Engineer: The target is an ATPase from Bacteroidota. Its site is a mostly helical patch formed by two stretches far apart in sequence, and the binder is a 64-residue helical minibinder.

The target sequence is: MLHKNRISITGPESCGKSLLAKQLAEYYNTNYCEEVSRNYLKNKTAYDYEDILEIAKLQLKKENDLYEARNSIIFCDTDILVNLIWSKYVFNKVDNWITDKFTKHEYGLYLLCYPDIEWEFDPLRENPTNREELFQLYENELKTFGYNYVIIRGKGNKRILSAVNAVNKYLSTI

The starting binder is: QTSKEIADELKIYMIELTILKNSGSATEEELEAMVAEFKRRLAAADLTEDDREDVLSFYNHYEQ

Folding the sequences together gives this model.
């Protein structure tokens, strides 16, 4: 199903997704759906394959609940693609539920964040040795499914400008 | 500085101003002062007509 009023902010870790989602929600005077993984993992010293699936389920539930409450454009601080890439990259397998939802839950626009901001170490993330290589995995999935995406580049204020330009263009088409 | 670079700076200014307005982080007096500065900079700017229209679309969004 194509969710025209849902805009995903996706991409590798430490590329500014959460800040961008908040800024976009404030600019368009609407809501954003916060990423659940940090709260889910905050008291854990390690995570496993099943945690990624649970995070994905909680994330989609939170997004659906938020959309139903207002039924207006929302910015999603991430989507199922993050969980798909995370499972595949770390565990070399992906649960069928995640694959199914990535296929069936299409966002109207994906803002794919390029990792051109400084990476910060996160002990809960396993071994991204090259964020550009990881970025390419995200882009390849979006291309393979023919999903509508725009790459968001730039540092500081140019990043939000790039994102607003992309969203304005998208909104003009719907 | 090119027309596009000037336009980008003005659009960024309007994005920040719109965020301050929508978040409630600025007083009405502060917002009015920032709008006046935007208008002064826009009037002084050496912009192509396309870039000027592009900047104005951001101001029009702020006014909504």
């Amino acid at each position: 199903m194509l969710h025209k009023n849902r805009i995903s902010i996706t991409g590798p870790e430490s590329c500014g997704k959460s800040l961008l989602a908040k800024q976009l929600a404030e600019y368009y005077n609407t809501n954003y759906c916060e990423e659940v993984s940090r709260n889910y993992l905050k008291n854990k010293t390690a995570y496993d394959y099943e945690d990624i699936l649970e995070i994905a389920k909680l994330q989609l539930k939170k997004e659906n609940d938020l959309y139903e409450a207002r039924n207006s454009i929302i910015f999603c601080d991430t989507d199922i693609l993050v969980n798909l890439i995370w499972s595949k990259y770390v565990f070399n397998k992906v649960d069928n539920w995640i694959t199914d939802k990535f296929t069936k839950h299409e966002y109207g626009l994906y803002l794919l964040c390029y990792p051109d901001i400084e990476w910060e170490f996160d002990p809960l993330r396993e071994n991204p040795t090259n964020r550009e290589e990881l970025f390419q995995l995200y882009e390849n999935e979006l291309k393979t499914f023919g999903y509508n995406y725009v790459i968001i580049r730039g540092k500081g204020n140019k990043r939000i400008l790039s994102a607003v330009n992309a969203v304005n263009k998208y909104l003009s088409t719907i | 500085q090119t027309s596009k670079e000037i336009a980008d700076e003005l659009k960024i200014y309007m994005i920040e101003l719109t965020i301050l307005k929508n978040s409630g982080s600025a007083t009405e007096e502060e917002l009015e002062a920032m709008v006046a500065e935007f208008k002064r900079r826009l009037a002084a700017a050496d912009l192509t007509e396309d870039d000027r229209e592009d900047v104005l679309s951001f101001y029009n969004h702020y006014e909504q």

How do they meet?

Analyst: Every structure and effect on binding here is a computed estimate, plausible perhaps, but not measured. On binder helix 1, Asp8, Lys11, Ile12 and Ile15 gather around target Leu161, while Ile15, Thr18 and Ile19 lie against target Tyr27. Binder Glu16 hydrogen-bonds to target Asn157, and binder Asn22 to the backbone of target Glu26 and Tyr27. Binder helix 3 contributes Phe58 and His61.

Engineer: Does p.His61Thr weaken binding?

Analyst: Yes, it is predicted to. Binder His61 rests against target Tyr27 and Tyr28 and hydrogen-bonds to the backbone of Tyr27. The threonine variant cannot be placed reliably, so I can only infer that a short, branched side chain covers those tyrosines less well than a ring.

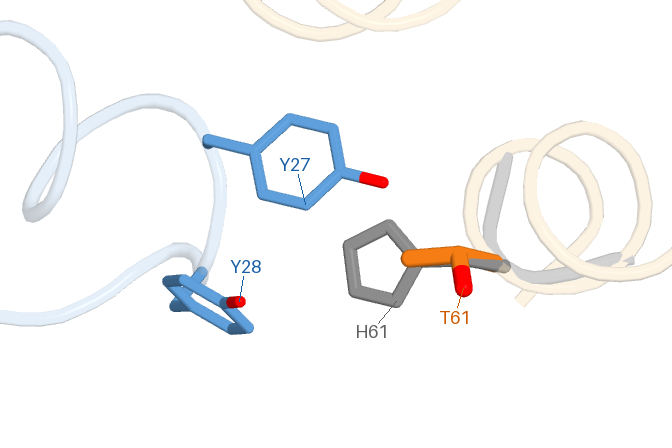
The p.His61Thr edit is overlaid on the earlier pose, with the old side chain gray, the new one orange, and target Tyr27 and Tyr28 blue. Each close-up shows one of several predicted models, with close polar atoms joined by dashes; the text goes by what most predictions agree on, which may be fewer bonds.

Engineer: Is p.His61Asn an improvement over the starting design?

Analyst: No, it is a predicted step backward. Asparagine can form hydrogen bonds as histidine does, but has no ring to lay against the target tyrosines. Its pose is uncertain, though the outcome suggests that polarity alone is not enough.

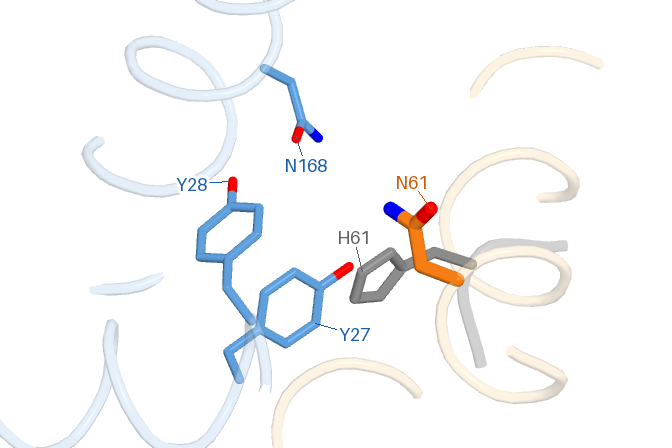
The p.His61Asn edit is shown with target Tyr27, Tyr28 and Asn168.

Engineer: Suppose p.Lys11Arg were present in helix 1. Would this be a poorer binder?

Analyst: No, it is expected to be about as good as before. Binder Lys11 leans on target Leu161. Arginine is also long and positively charged and may do the same job, although its placement is unresolved. Lysine stays.

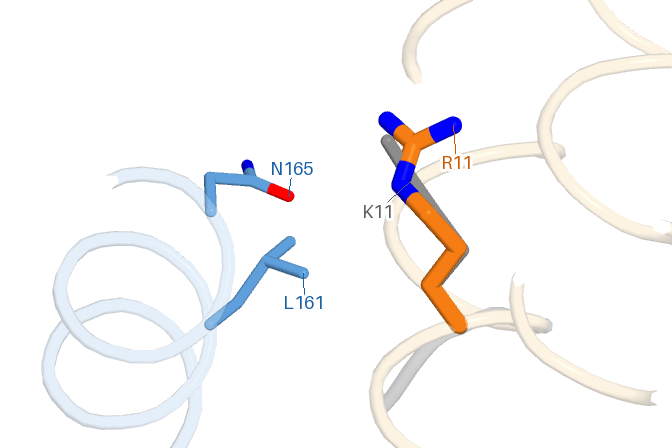
The p.Lys11Arg edit is overlaid on the earlier pose beside target Leu161 and Asn165.

Engineer: Does p.Phe58Trp, in helix 3, weaken binding?

Analyst: Yes, predicted binding drops. Binder Phe58 sits against target Leu161 and Val164, a nonpolar surface suited to a phenyl ring. Tryptophan may be too bulky for that space, but there is no dependable pose to confirm it.

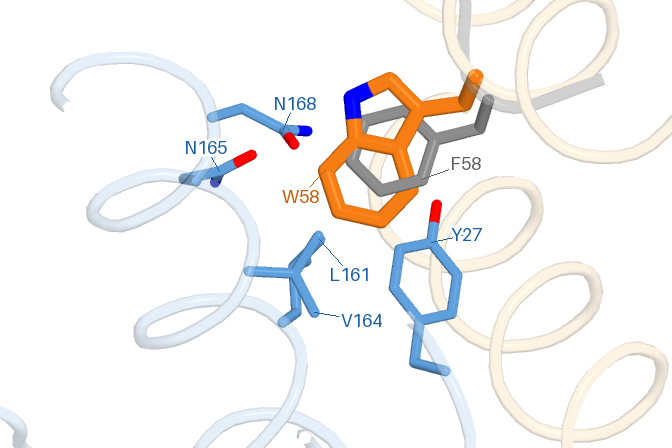
The p.Phe58Trp edit is overlaid on the earlier pose near target Tyr27, Leu161 and Val164.

Engineer: Is p.His61Phe an improvement over the best design so far, still the starting one?

Analyst: Yes, a large predicted improvement, and it is carried forward. Binder Phe61 gives up histidine's backbone hydrogen bond but stays against target Tyr27 and Tyr28. A nonpolar ring probably suits those aromatic neighbors better, and it costs less to take out of water.

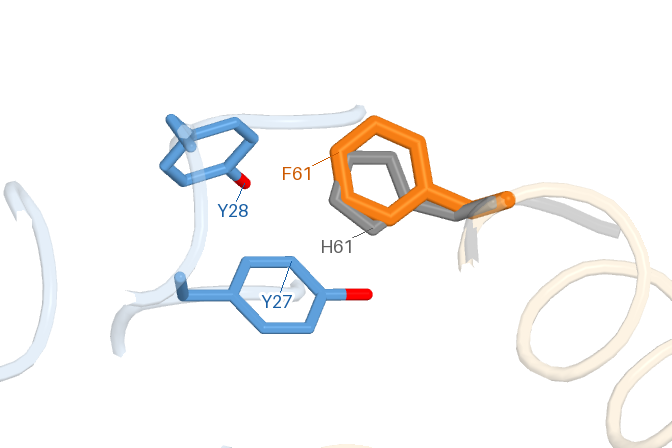
The p.His61Phe edit is shown with target Tyr27 and Tyr28.

Engineer: Suppose p.Glu16Asn and p.Phe58Asn were added. Would the binder be poorer?

Analyst: Yes, much poorer in the prediction. The edits shorten the side chain that bonds to target Asn157 and remove the ring covering target Leu161 and Val164. No trustworthy pose emerges, and this trial cannot divide the blame.

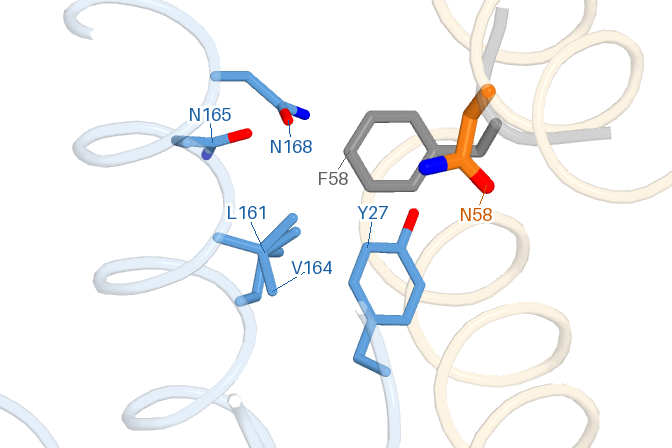
The p.Phe58Asn edit is overlaid on the earlier pose near target Tyr27, Leu161 and Val164.

Engineer: Do p.Ile15Gln and p.Glu16Lys together weaken binding?

Analyst: Yes, the computed loss is large. In the best design so far, binder Ile15 nestles among target Tyr27, Ile160, Leu161 and Val164. Glutamine would bring a polar amide into that greasy patch, while lysine reverses the charge facing target Asn157. Either could matter, and the variant's position is uncertain.

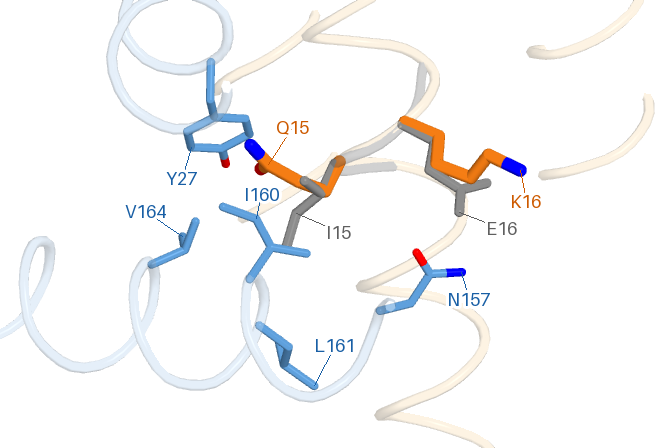
The p.Ile15Gln and p.Glu16Lys edits are overlaid on the earlier pose near target Tyr27, Asn157, Ile160, Leu161 and Val164.

Engineer: Is the variant with p.Lys4Ala and p.Met34Leu an improvement?

Analyst: Yes, a large predicted one, and both edits join Phe61 in the best design so far. Neither binder position 4, in helix 1, nor 34, in helix 2, touches the target consistently before or after, so contacts do not explain the gain. Alanine and leucine both favor helices and might steady the fold, but neither can be credited separately.

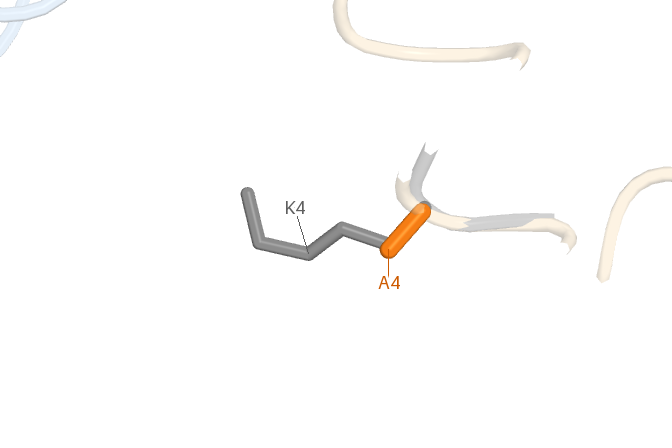
The p.Lys4Ala edit is shown, with no target residue near enough to draw.

Engineer: Suppose p.Phe58His were present. Would that make a poorer binder?

Analyst: Yes, a far poorer one is predicted. Where phenylalanine presses against target Leu161 and Val164, histidine only grazes target Tyr27, Val164 and Asn165. A smaller, more polar ring seems a poor match for this hydrophobic surface.

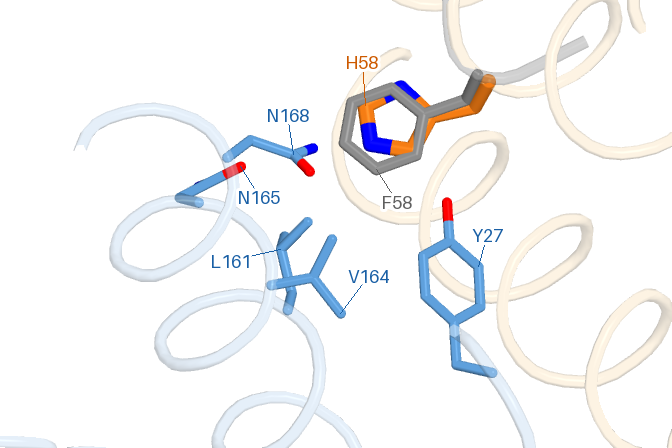
The p.Phe58His edit is shown with target Tyr27, Leu161, Val164 and Asn165.

Engineer: Does p.Asp8Asn, in helix 1, weaken binding?

Analyst: Yes, as modelled it does. Binder Asp8 lies against target Leu161, but the variant docks differently, with Asn8 hydrogen-bonded to the backbone of target Arg38. The two side chains are similar in size, so the negative charge may help favor the original arrangement, though contact with a leucine does not explain why.

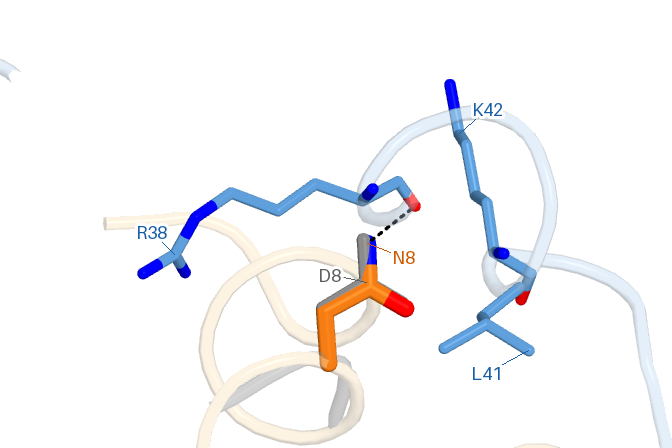
The p.Asp8Asn edit is shown near target Arg38, Leu41 and Lys42, with the old binder overlaid on the variant's pose.

Engineer: Is p.Asp8Pro with p.Glu16Lys an improvement over the best design so far?

Analyst: No, it is a long step backward in predicted binding. The binder shifts, and neither new residue keeps a stable contact, where the old ones reach target Leu161 and Asn157. Proline lacks the backbone hydrogen that a helix uses and may distort helix 1, but this trial does not isolate it.

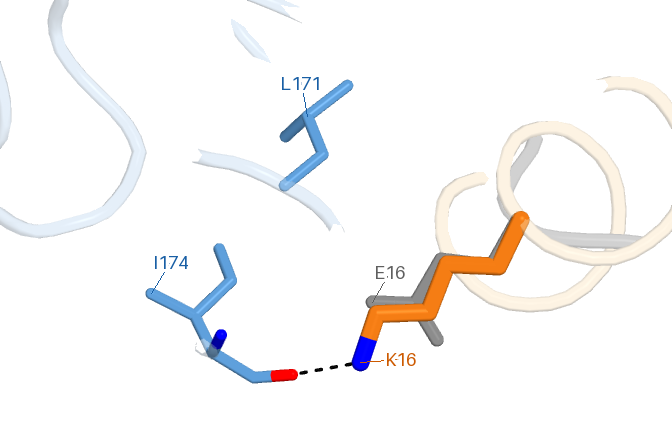
The p.Glu16Lys edit is shown near target Leu171 and Ile174, with the old binder overlaid on the variant's pose.

Engineer: Suppose the binder carried p.Phe61Asn. Would it be poorer?

Analyst: Yes, it is expected to be much poorer. Binder Asn61 makes a hydrogen bond to target Tyr27, but the ring's packing against target Tyr27 and Tyr28 is gone. Covering the tyrosines appears to be worth more than bonding to one of them.

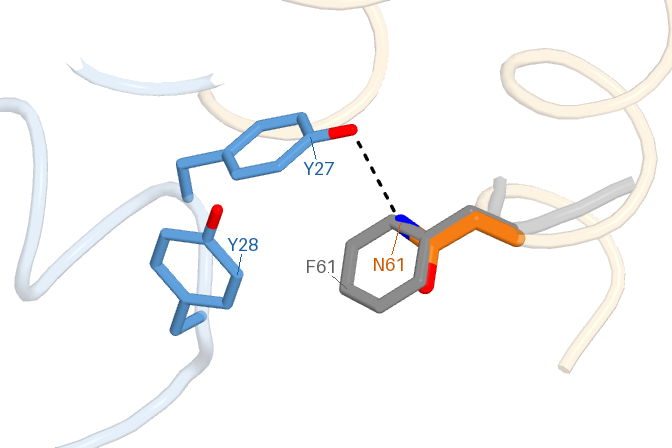
The p.Phe61Asn edit is shown with target Tyr27 and Tyr28.

Engineer: Do p.Ser23Thr and p.Phe61His weaken binding?

Analyst: Yes, predicted binding falls sharply. Binder Ser23, in helix 1, has no lasting target contact, and the variant has no reliable pose. Restoring histidine opposite the target tyrosines undoes an earlier gain and is the likelier cause, although threonine may contribute.

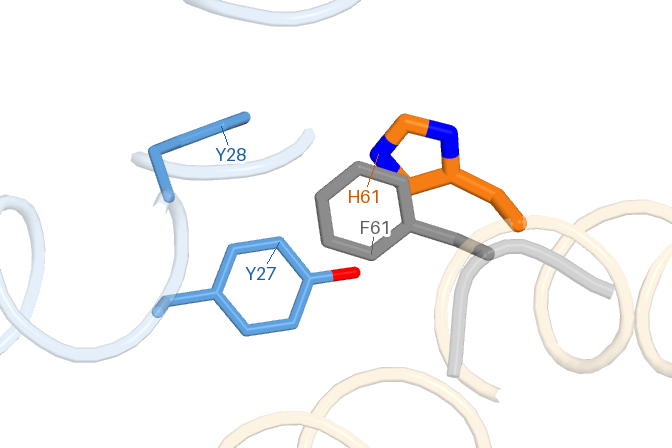
The p.Phe61His edit is overlaid on the earlier pose beside target Tyr27 and Tyr28.

Engineer: Is p.Asp54Asn with p.Phe61His an improvement?

Analyst: No, it is a major predicted setback. Binder Asp54, in helix 3, makes no regular contact with the target, and this variant's placement is also unclear. Both paired trials replace the phenyl ring at position 61, which points to that edit without clearing its partners.

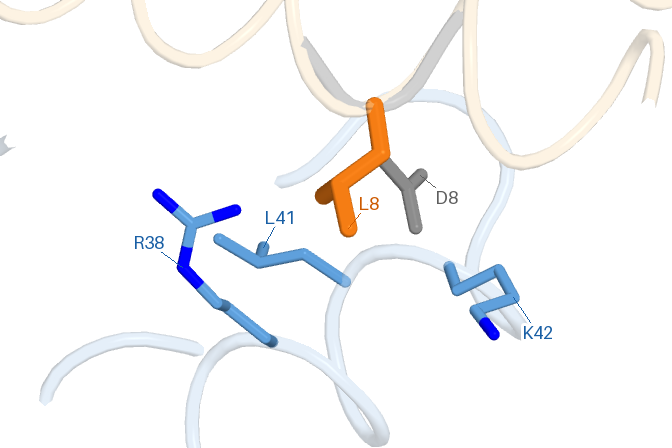
The p.Phe61His edit in this variant is overlaid on the earlier pose near target Tyr27 and Tyr28.

Engineer: Suppose p.Asp8Leu and p.Phe58Ala were present. Would the binder be poorer?

Analyst: Yes, far poorer as computed. Both original residues touch target Leu161. The variant sits differently, with binder Leu8 against target Arg38, Leu41 and Lys42, and binder Ala58 without a steady partner. Removing a large hydrophobic group and adding one elsewhere may together redirect the binder.

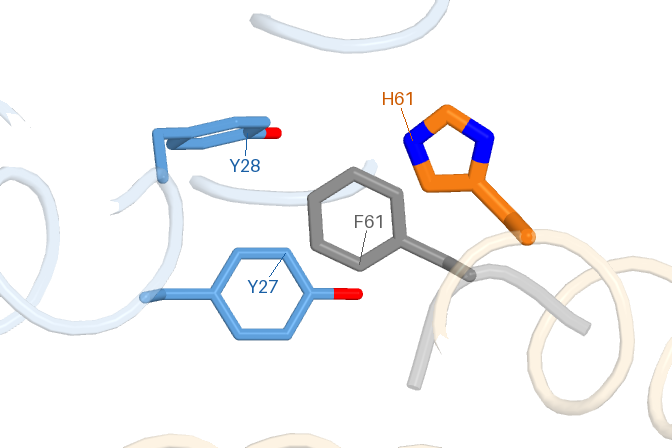
The p.Asp8Leu edit is shown near target Arg38, Leu41 and Lys42, with the old binder overlaid on the variant's pose.

Engineer: Do p.Asp8Leu and p.Phe61Asn weaken binding?

Analyst: Yes, by a wide predicted margin. In a changed pose, binder Leu8 meets target Arg38 and Leu41 instead of Leu161, and binder Asn61 leaves the tyrosines and merely brushes target Ala46. The new contacts apparently do not replace the old, though the two edits' effects cannot be separated.

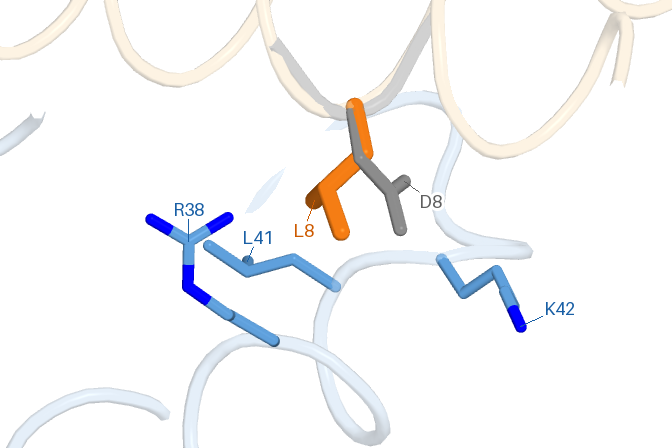
The p.Asp8Leu edit appears beside target Arg38, Leu41 and Lys42, with the old binder overlaid on this variant's pose.

Engineer: Is p.Glu16Lys alone an improvement over the best design so far?

Analyst: No, its predicted binding is on par, and glutamate stays. The hydrogen bond to target Asn157 gives way to a glancing contact, so that bond seems dispensable. This suggests that p.Asp8Pro, and probably p.Ile15Gln, account for the losses when paired with this edit.

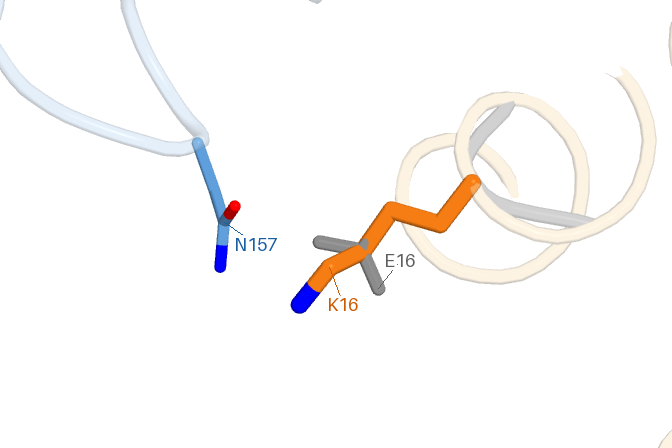
The p.Glu16Lys edit is shown with target Asn157.

Engineer: Suppose p.Ile12Tyr and p.Phe58His were present. Would the binder be poorer?

Analyst: Yes, the prediction is for a poorer one. Binder Ile12 touches target Asn157 and Leu161, whereas Tyr12 lies against target Asn157 and Ile160 and hydrogen-bonds to Asn157, which loses its bond to binder Glu16. Binder His58 only skims target Tyr27, Leu161, Val164 and Asn165. The loss is milder than with p.Phe58His alone, so tyrosine may partly compensate, but it is untested by itself.

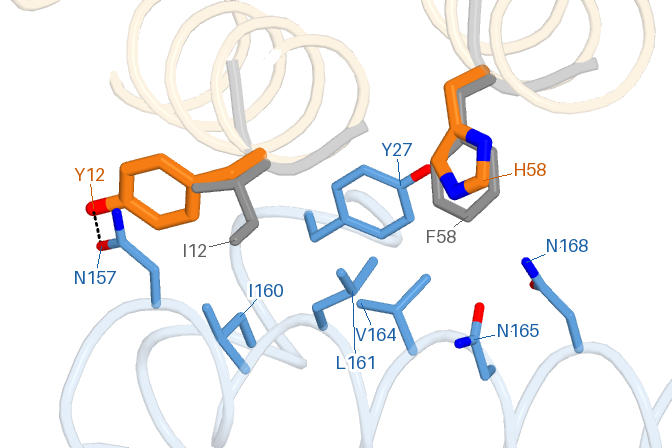
The p.Ile12Tyr and p.Phe58His edits are shown with target Tyr27, Asn157, Ile160, Leu161 and Val164.

Engineer: Does p.Ile15Leu weaken binding?

Analyst: Yes, modelled binding is weaker. Leucine reaches the same target residues, Tyr27, Ile160, Leu161 and Val164, so the contacts do not explain the loss. Isoleucine branches closer to the backbone, and that shape may fit more snugly.

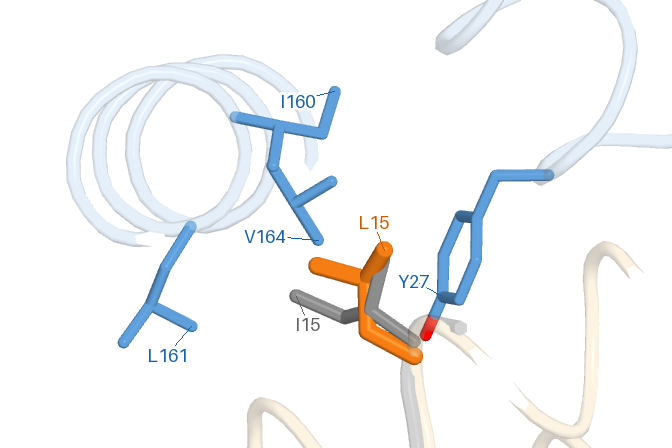
The p.Ile15Leu edit is shown with target Tyr27, Ile160, Leu161 and Val164.

Engineer: Which design comes out best overall?

Analyst: The one carrying p.Lys4Ala, p.Met34Leu and p.His61Phe. It is predicted to bind far better than the start, with a confidently modelled interface.

Its sequence is: QTSAEIADELKIYMIELTILKNSGSATEEELEALVAEFKRRLAAADLTEDDREDVLSFYNFYEQ

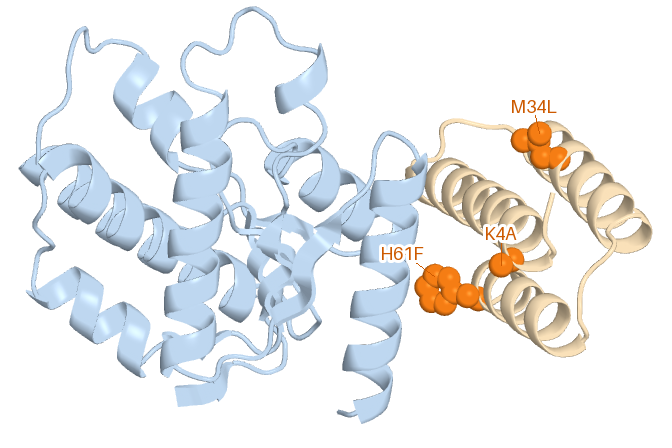
The whole final complex shows the target in pale blue and the binder in pale orange, with side chains that differ from the start as orange spheres.

Engineer: What does this target want from a binder?

Analyst: The predictions favor well-fitted nonpolar side chains at three binder positions: phenylalanine at 61 against target Tyr27 and Tyr28, phenylalanine at 58 against target Leu161 and Val164, and isoleucine at 15 bridging the two stretches of the site. Binder Ile12, Thr18, Ile19 and Asn22 fill out the interface, though no trial varies them singly. The predictions also favor keeping binder Asp8 and, away from the interface, the Ala4 and Leu34 pair, while tolerating arginine at 11 or lysine at 16.

They argue against smaller or more polar residues at binder positions 58 and 61, even when a hydrogen bond is on offer, and against tryptophan at 58, leucine at 15 and asparagine at 8. Glutamine at 15 and proline at 8 are probably best avoided too.